Changing a nanobody against a bacterial cupin domain-containing protein

The target is a bacterial cupin domain-containing protein: MDTAEVVALLALAQQLPAAWQSRLLGRVGAARIKLARMDRTAAPEEVHDYAEALIVMEGELRLRIAGTTLCLRAGELCLVPAGTAHAVGEGSAGTLLILDT

The starting binder is this nanobody, numbered sequentially rather than by an antibody scheme: EVQLLESGGGLVQPGGSLRLSCAASGFTVGDYEMSWVRQAPGKGPEWVSGISAKRGTTYYADSVKGRFTISRDNSKNTLYLQMNSLRAEDTAVYYCARRDEDGHFGRYAYRGQGTLVTVSS

In silico complex, binder last:
Amino acid sequence: MDTAEVVALLALAQQLPAAWQSRLLGRVGAARIKLARMDRTAAPEEVHDYAEALIVMEGELRLRIAGTTLCLRAGELCLVPAGTAHAVGEGSAGTLLILDT
Amino acid sequence: EVQLLESGGGLVQPGGSLRLSCAASGFTVGDYEMSWVRQAPGKGPEWVSGISAKRGTTYYADSVKGRFTISRDNSKNTLYLQMNSLRAEDTAVYYCARRDEDGHFGRYAYRGQGTLVTVSS
Repeated sequence: MDTAEVVALLALAQQLPAAWQSRLLGRVGAARIKLARMDRTAAPEEVHDYAEALIVMEGELRLRIAGTTLCLRAGELCLVPAGTAHAVGEGSAGTLLILDT
Repeated sequence: EVQLLESGGGLVQPGGSLRLSCAASGFTVGDYEMSWVRQAPGKGPEWVSGISAKRGTTYYADSVKGRFTISRDNSKNTLYLQMNSLRAEDTAVYYCARRDEDGHFGRYAYRGQGTLVTVSS
């Protein structure tokens, strides 16, 4: 009954009402596929008991993780392990795809 | 209606202890990832501690590890933060926060009004 849908990720991200508030696009098994817009603001640390994949579709993500600062550009993915504290640095902008559980 | 109410803050000398409480209503506290976040005067928010949904795995910022303990009591629908060996740098307004599925990187759907902790030598 469900039909396949094409989602234009970059266009949809521009329509999101608030940065860092994701839109659930769907699920693959237990994994949730979410879309977020980044707005250059820094954010405090968070940690989860699940792993998450952070995929930059457009722009860049400045990620502080395990005492290191990573810069992910479009086409790059970081898998954040469960129990690993991470934070978003100022200047992160663009479109982010998030997979979590 | 989801509500969170923090209490237990106050003035304490360095090395002292306080226990913060967060009374939750409108949801079951054990069903959600819950956090304590603090904000010192003139500073941005800082994540302090978290407890996972269901399983109850606890996590701590390095700055508080070994001194603070997060816990919850599902029968009272309340989240706690036991703070020991308090230091001046722990002075802040402490908020309890619930994470929703769509909130990321410091965007919490719900948090209370906070309770002030002042550690003064």

All structures and binding effects described here are computed, and none has been measured.

Describe the change in predicted affinity resulting from R99→K in the binder's CDR3.

Predicted affinity holds steady. Arginine forms a salt bridge with target E46 and rests against target H48. The shorter lysine keeps the positive charge and the H48 contact but loses the bridge, which therefore seems dispensable here. The starting design is retained.

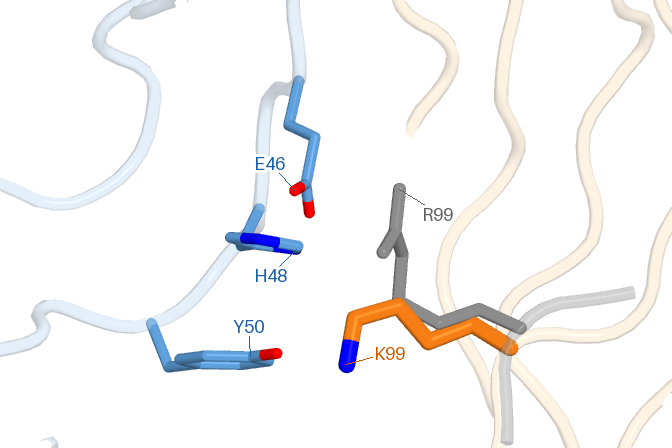
R99→K beside target E46, H48 and Y50, with the old side chain gray, the new one orange and target residues blue. Each close-up shows one of several predicted models, with close polar atoms joined by dashes; the text goes by what most predictions agree on, which may be fewer bonds.

Does R99→K/G106→F make the binder–target association less stable?

Yes, the modelled association becomes less stable. Binder G106, in CDR3, just brushes target A43, P44 and E46, and the candidate cannot be placed reliably on the target. Since lysine alone is tolerated, the likely cause is a phenyl ring too bulky for glycine's place. Both changes are dropped.

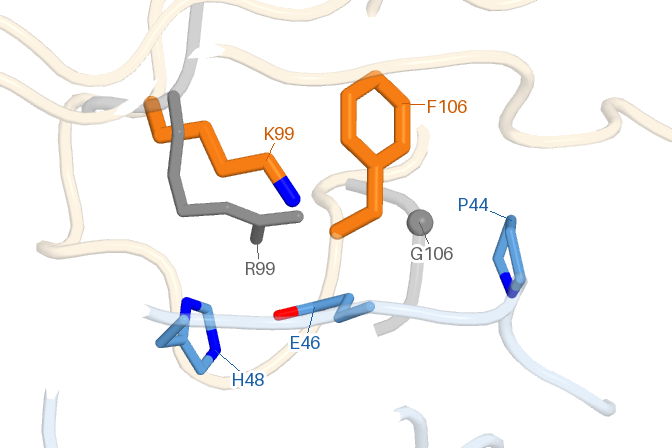
R99→K/G106→F near target P44, E46 and H48.

Should E33→Y/R99→H be considered a downgrade from the best design so far?

Yes, a predicted downgrade. Binder E33, in CDR1, hydrogen-bonds to target H48, which binder R99 also touches. Replacing both charged side chains with rings may disturb that arrangement, but no dependable complex emerges and neither change can be blamed alone. The pair is discarded.

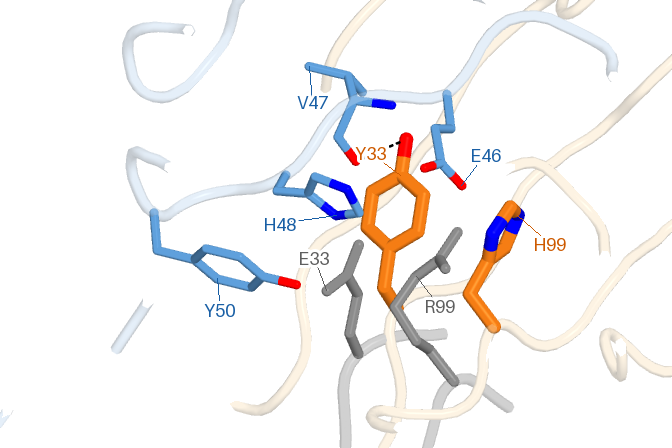
E33→Y/R99→H with target E46, V47, H48 and Y50.

Evaluate the effect of Y59→Q on the affinity of the binder for the target.

Predicted affinity decreases. This CDR2 tyrosine lies across target V47, H48, D49 and G83. Glutamine's placement is uncertain, but a flexible amide probably cannot replace the ring's broad packing surface. Tyrosine stays.

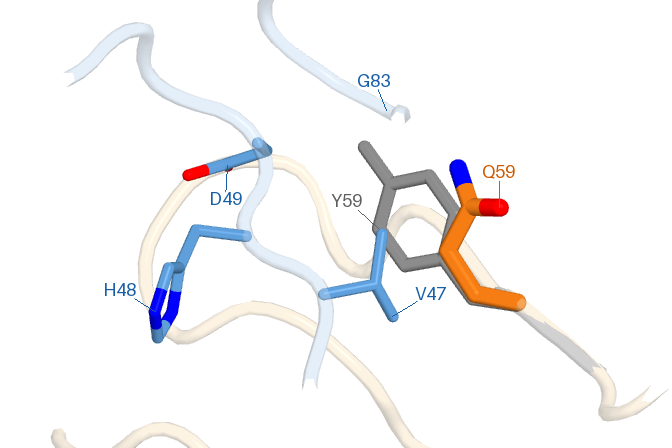
Y59→Q laid onto the earlier design's pose, with target V47, H48, D49 and G83.

True or false: S52→Y would boost the binder's affinity for the target.

False; computed affinity goes down. The small CDR2 serine sits against target D49 and hydrogen-bonds to it. Tyrosine holds its hydroxyl much farther out and may not fit, though there is no trustworthy bound structure to confirm this. Serine stays.

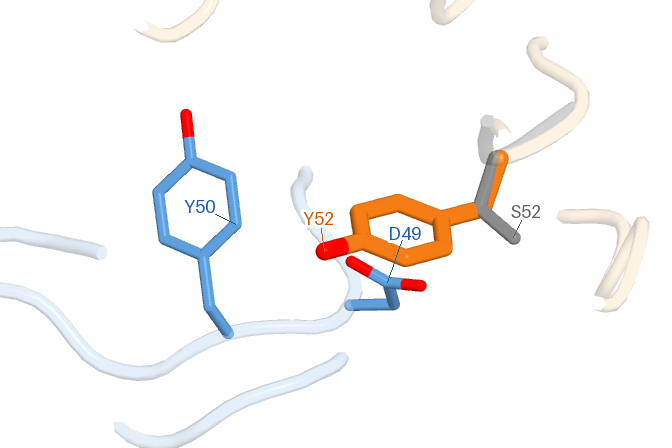
S52→Y laid onto the earlier design's pose, with target D49 and Y50.

What's the likely effect of R99→N?

A loss in binding is predicted. Arginine reaches target E46 and H48, whereas the asparagine candidate has no well-defined position on the target. Given that lysine is tolerated, length, positive charge or both probably matter here. The change is not kept.

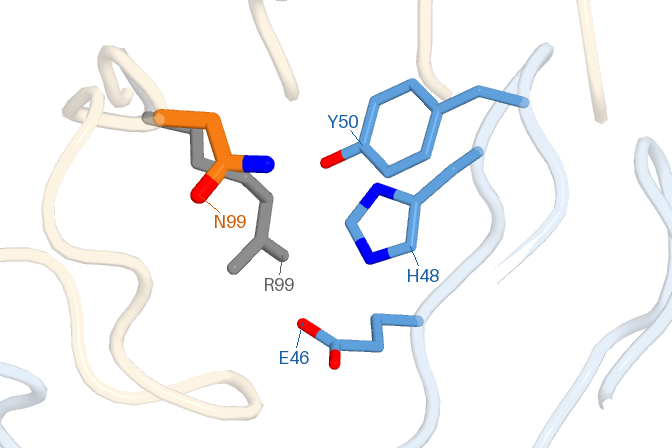
R99→N near target E46, H48 and Y50.

Describe the change in predicted affinity resulting from S52→E/Y59→L.

Predicted affinity falls. Glutamate would put a negative charge beside target D49, serine's hydrogen-bond partner, while leucine offers less surface than tyrosine to the target patch around V47 and G83. Either could hurt, and the new contacts cannot be read with confidence. Neither is adopted.

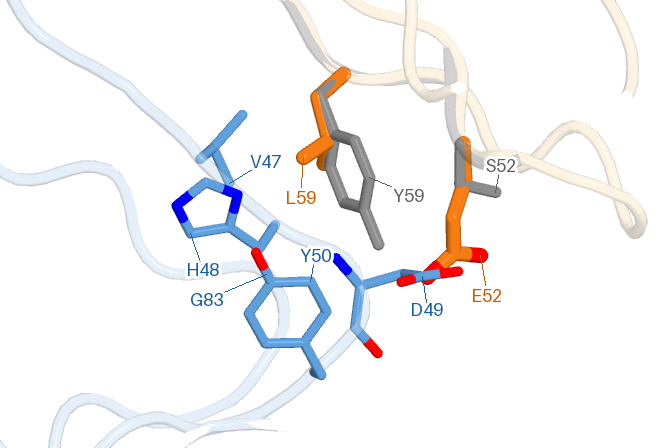
S52→E/Y59→L laid onto the earlier design's pose, with target V47, H48, D49, Y50 and G83.

Does A53→G/D102→Y make the binder–target association less stable?

No, predicted stability is about the same. In CDR2, glycine gives up alanine's faint contact with target D49. In CDR3, tyrosine loses aspartate's hydrogen bond to target Q21, keeps the backbone pairing with target S22 and leans on target L24 and K34. Neighboring binder E101 loses its salt bridge to target R27. Gains and losses may cancel, and the starting design remains the best design so far.

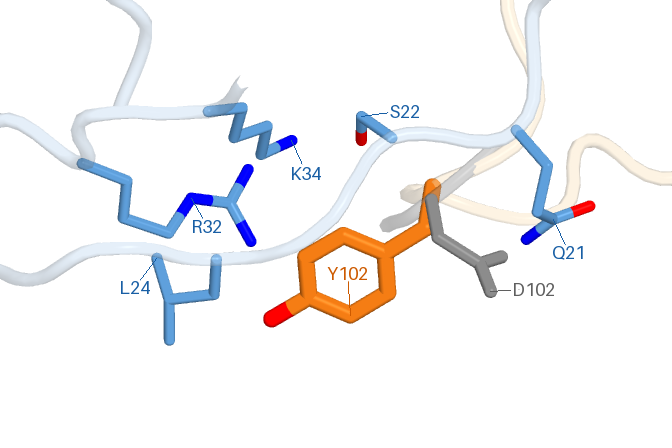
D102→Y among target Q21, S22, L24, R32 and K34.

We would like to know whether S52→K/A53→K is a downgrade from the best design so far.

Yes, it is computed to be a downgrade. Both original residues lie next to target D49, so positive charges might seem attractive, yet no convincing complex results. Two long side chains may crowd a site that suits serine's short hydrogen bond. Both are set aside.

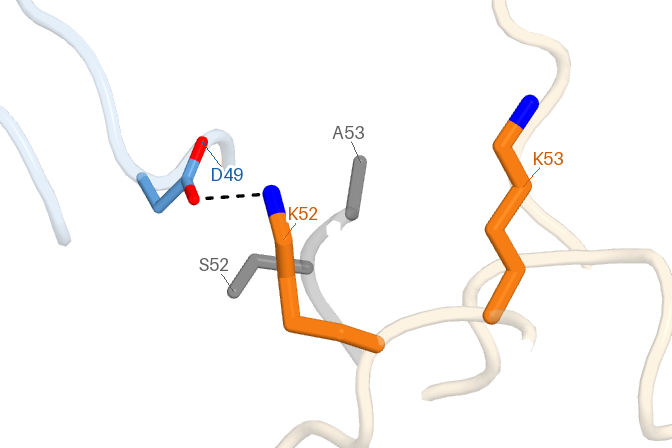
S52→K/A53→K beside target D49.

Evaluate the effect of E101→P on the binder's affinity.

Predicted affinity increases. The CDR3 glutamate forms salt bridges with target R27 and R32; proline gives up both and keeps only the backbone hydrogen bond to target K34. Farther along the loop, binder H104 and R107 gain packing against target W20. Proline restricts the backbone and may favor the loop's bound shape, although the contacts alone do not establish this. The change is carried forward.

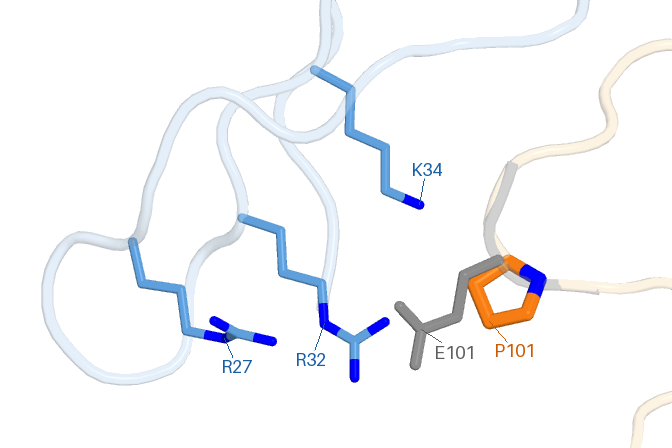
E101→P near target R27, R32 and K34.

True or false: adding T57→I/R99→K would boost affinity.

True, modelled affinity goes up. In the proline-containing design, binder R99 touches target H48 and hydrogen-bonds to target Y50, but also lies near the positive charge of target K34. Lysine keeps just the H48 contact, possibly easing repulsion. Binder position 57, in CDR2, only grazes target D49 with either side chain. Lysine made no clear difference in the starting design, so the credit cannot be assigned, and both changes are kept.

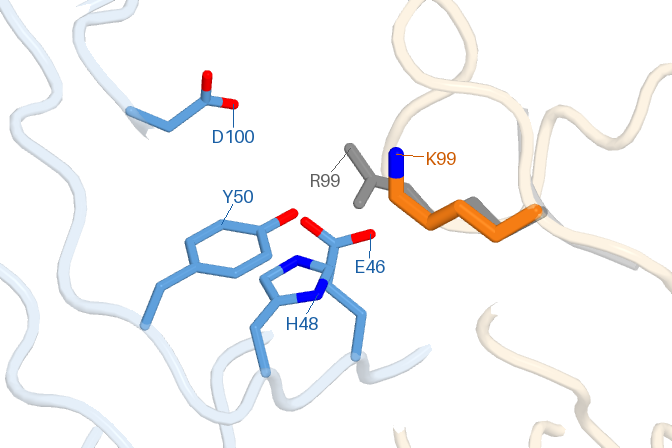
R99→K with target E46, H48, Y50 and D100.

What's the likely effect of G103→Y?

A gain in binding is expected. This CDR3 glycine scarcely reaches target W20, whereas tyrosine lies against target Q21 and hydrogen-bonds to it. Elsewhere, binder K99 gains a salt bridge to target E46, binder P45 meets target P44, and some CDR3 packing is rearranged. Using a previously empty side-chain position plausibly helps. This candidate becomes the best design so far.

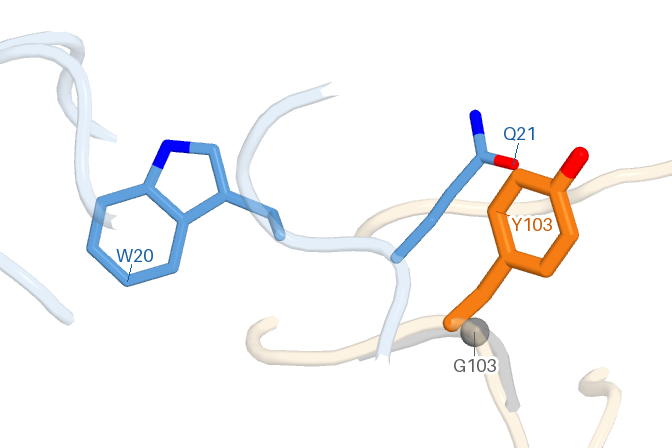
G103→Y beside target W20 and Q21.

Describe the change in predicted affinity resulting from Y103→I.

Predicted affinity rises. Isoleucine still presses against target Q21 but has no hydroxyl to bond with it. Binder D102 gains a hydrogen bond to that glutamine instead, and binder R107 gains contact with target A43. Packing, which tyrosine and isoleucine both provide, seems to be what position 103 needs. Isoleucine is carried forward.

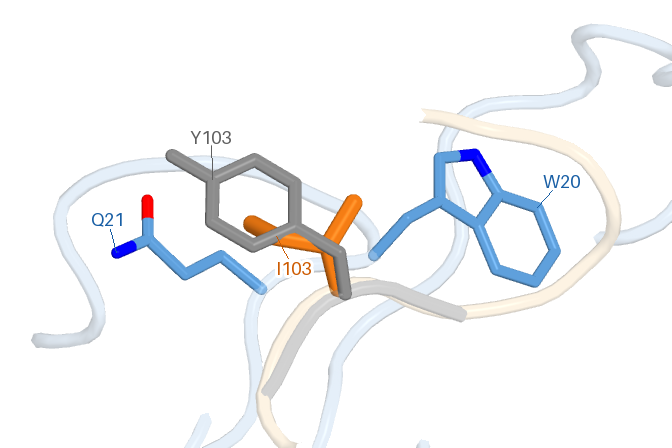
Y103→I beside target W20 and Q21.

Does K99→Y/D102→N make the binder–target association less stable?

Yes, the computed association becomes far less stable. Tyrosine trades lysine's salt bridge with target E46 for packing against target H48. Asparagine preserves the backbone pairing with target S22 but loses the hydrogen bond to target Q21. Each change removes a charge and a polar contact, so either may be responsible. Both are dropped.

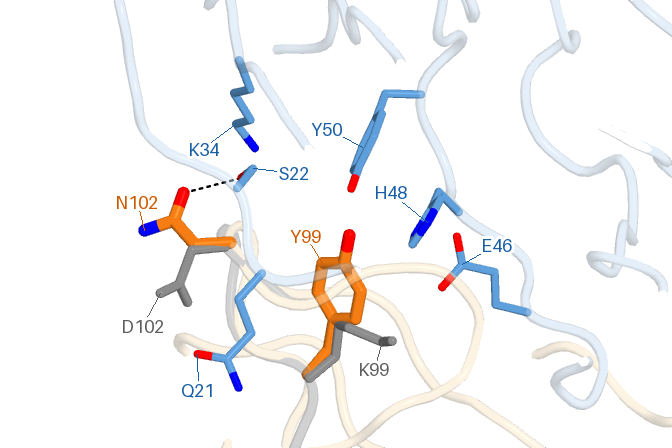
K99→Y/D102→N with target Q21, S22, K34, E46, H48 and Y50.

Should S52→T count as a downgrade from the best design so far?

Yes, a large predicted downgrade. Threonine keeps serine's hydrogen bond and packing with target D49. However, binder R55 loses its hydrogen bond to that aspartate's backbone, and binder Y59 no longer rests on it. The extra methyl group may nudge these neighbors out of place, consistent with the poor showing of every candidate that enlarges position 52. Serine is retained.

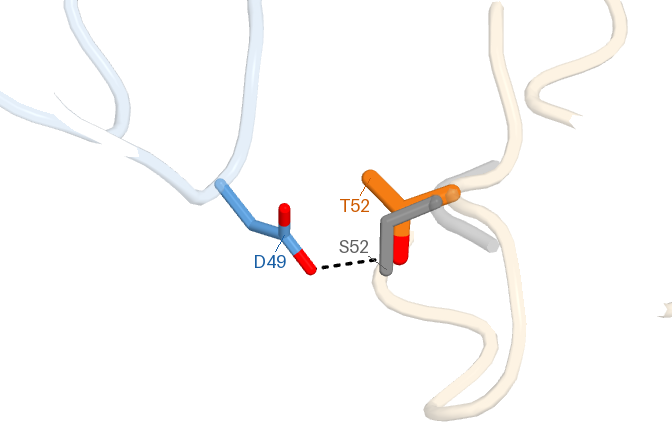
S52→T beside target D49.

Evaluate the effect of I57→Y/Y59→T on affinity for the target.

Predicted affinity decreases sharply. Where isoleucine hardly met the target, the new tyrosine takes over the whole patch of target V47, H48, D49 and G83. Threonine at 59 touches target V47 and hydrogen-bonds to target E45. Yet binder P45, W47 and S52 lose their packing against target P44, V47 and D49, respectively. Supplying the ring from another position appears to shift the wider fit, and the pair is rejected.

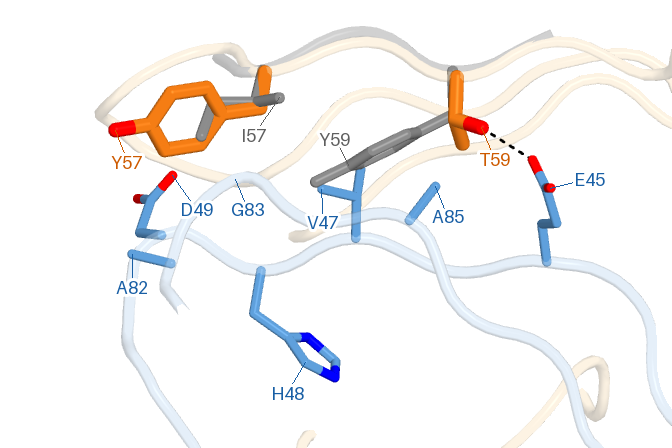
I57→Y/Y59→T with the old binder laid onto the new pose, near target E45, V47, H48, D49 and G83.

True or false: Y59→M would boost the binder's affinity.

False; predicted affinity goes down steeply. Methionine still covers target V47, H48 and D49 but misses target G83, and binder R55 loses its hydrogen bond to the target D49 backbone. As with glutamine, a flexible chain seems a poor substitute for a broad, rigid ring. Tyrosine is kept.

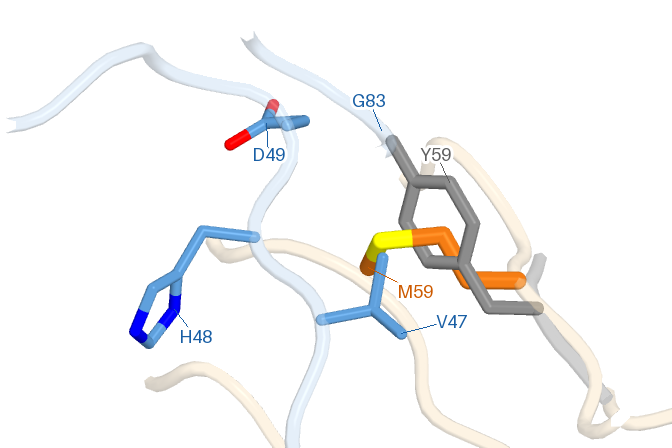
Y59→M against target V47, H48, D49 and G83.

What's the likely effect of E33→S/D102→L?

A large loss in binding is predicted. The short serine makes no lasting contact where glutamate hydrogen-bonded to target H48. Leucine keeps the backbone pairing with target S22 and touches target K34, but forfeits the hydrogen bond to target Q21. The earlier tolerance of tyrosine at 102 casts suspicion on position 33, though no candidate isolates it. Neither change is kept.

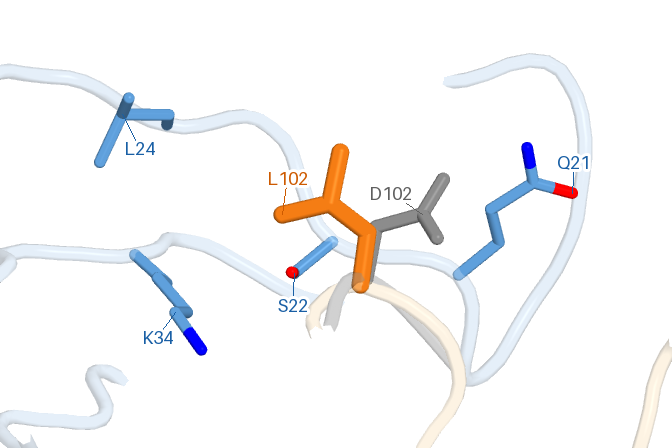
D102→L among target Q21, S22, L24 and K34.

Describe the change in predicted affinity resulting from H104→Q.

Predicted affinity holds steady. Like the CDR3 histidine, glutamine pairs its backbone with target W20, hydrogen-bonds to target S22 and lies against target S22 and I98. It adds packing with target W20, while a few neighboring hydrogen bonds are lost or gained. The two polar side chains seem to do much the same job, and histidine stays.

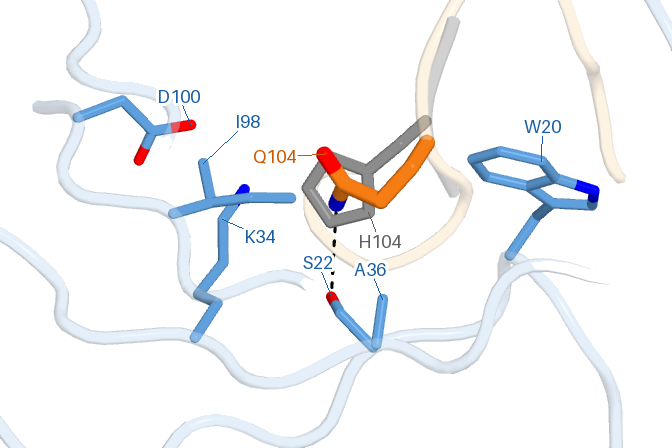
H104→Q near target W20, S22, K34 and I98.

The best design overall is the Y103→I candidate, which carries T57→I/R99→K/E101→P/G103→I relative to the start. It is predicted to bind far better than the starting nanobody, and its interface is modelled with confidence.

Its sequence is: EVQLLESGGGLVQPGGSLRLSCAASGFTVGDYEMSWVRQAPGKGPEWVSGISAKRGITYYADSVKGRFTISRDNSKNTLYLQMNSLRAEDTAVYYCARKDPDIHFGRYAYRGQGTLVTVSS

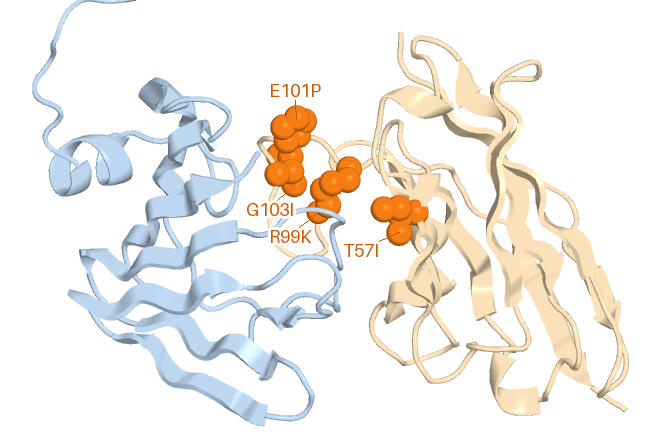
The whole final complex, with the target pale blue, the binder pale orange and side chains that differ from the start as orange spheres.

The predictions favor a binder that fits closely around the target loop from E45 to D49. On the binder, that means glutamate at 33 to hydrogen-bond with target H48, a small serine at 52 beside target D49, tyrosine at 59 to span the loop and reach target G83, and a long, positive side chain at 99 near target E46. Binder W47 and R55 support this patch, although neither is varied.

In the binder's CDR3, the predictions favor proline at 101, a packing side chain such as isoleucine at 103, and backbone pairing from 102 and 104 to target S22 and W20, with histidine or glutamine serving at 104. Binder F105, also never varied, nestles among target W20, L54, H86, V88 and L96. The predictions argue against enlarging position 52, replacing or relocating the ring at 59, and putting a neutral residue at 99. With less certainty, because the evidence comes from paired changes, they also discourage giving up glutamate at 33 or adding bulk at 106.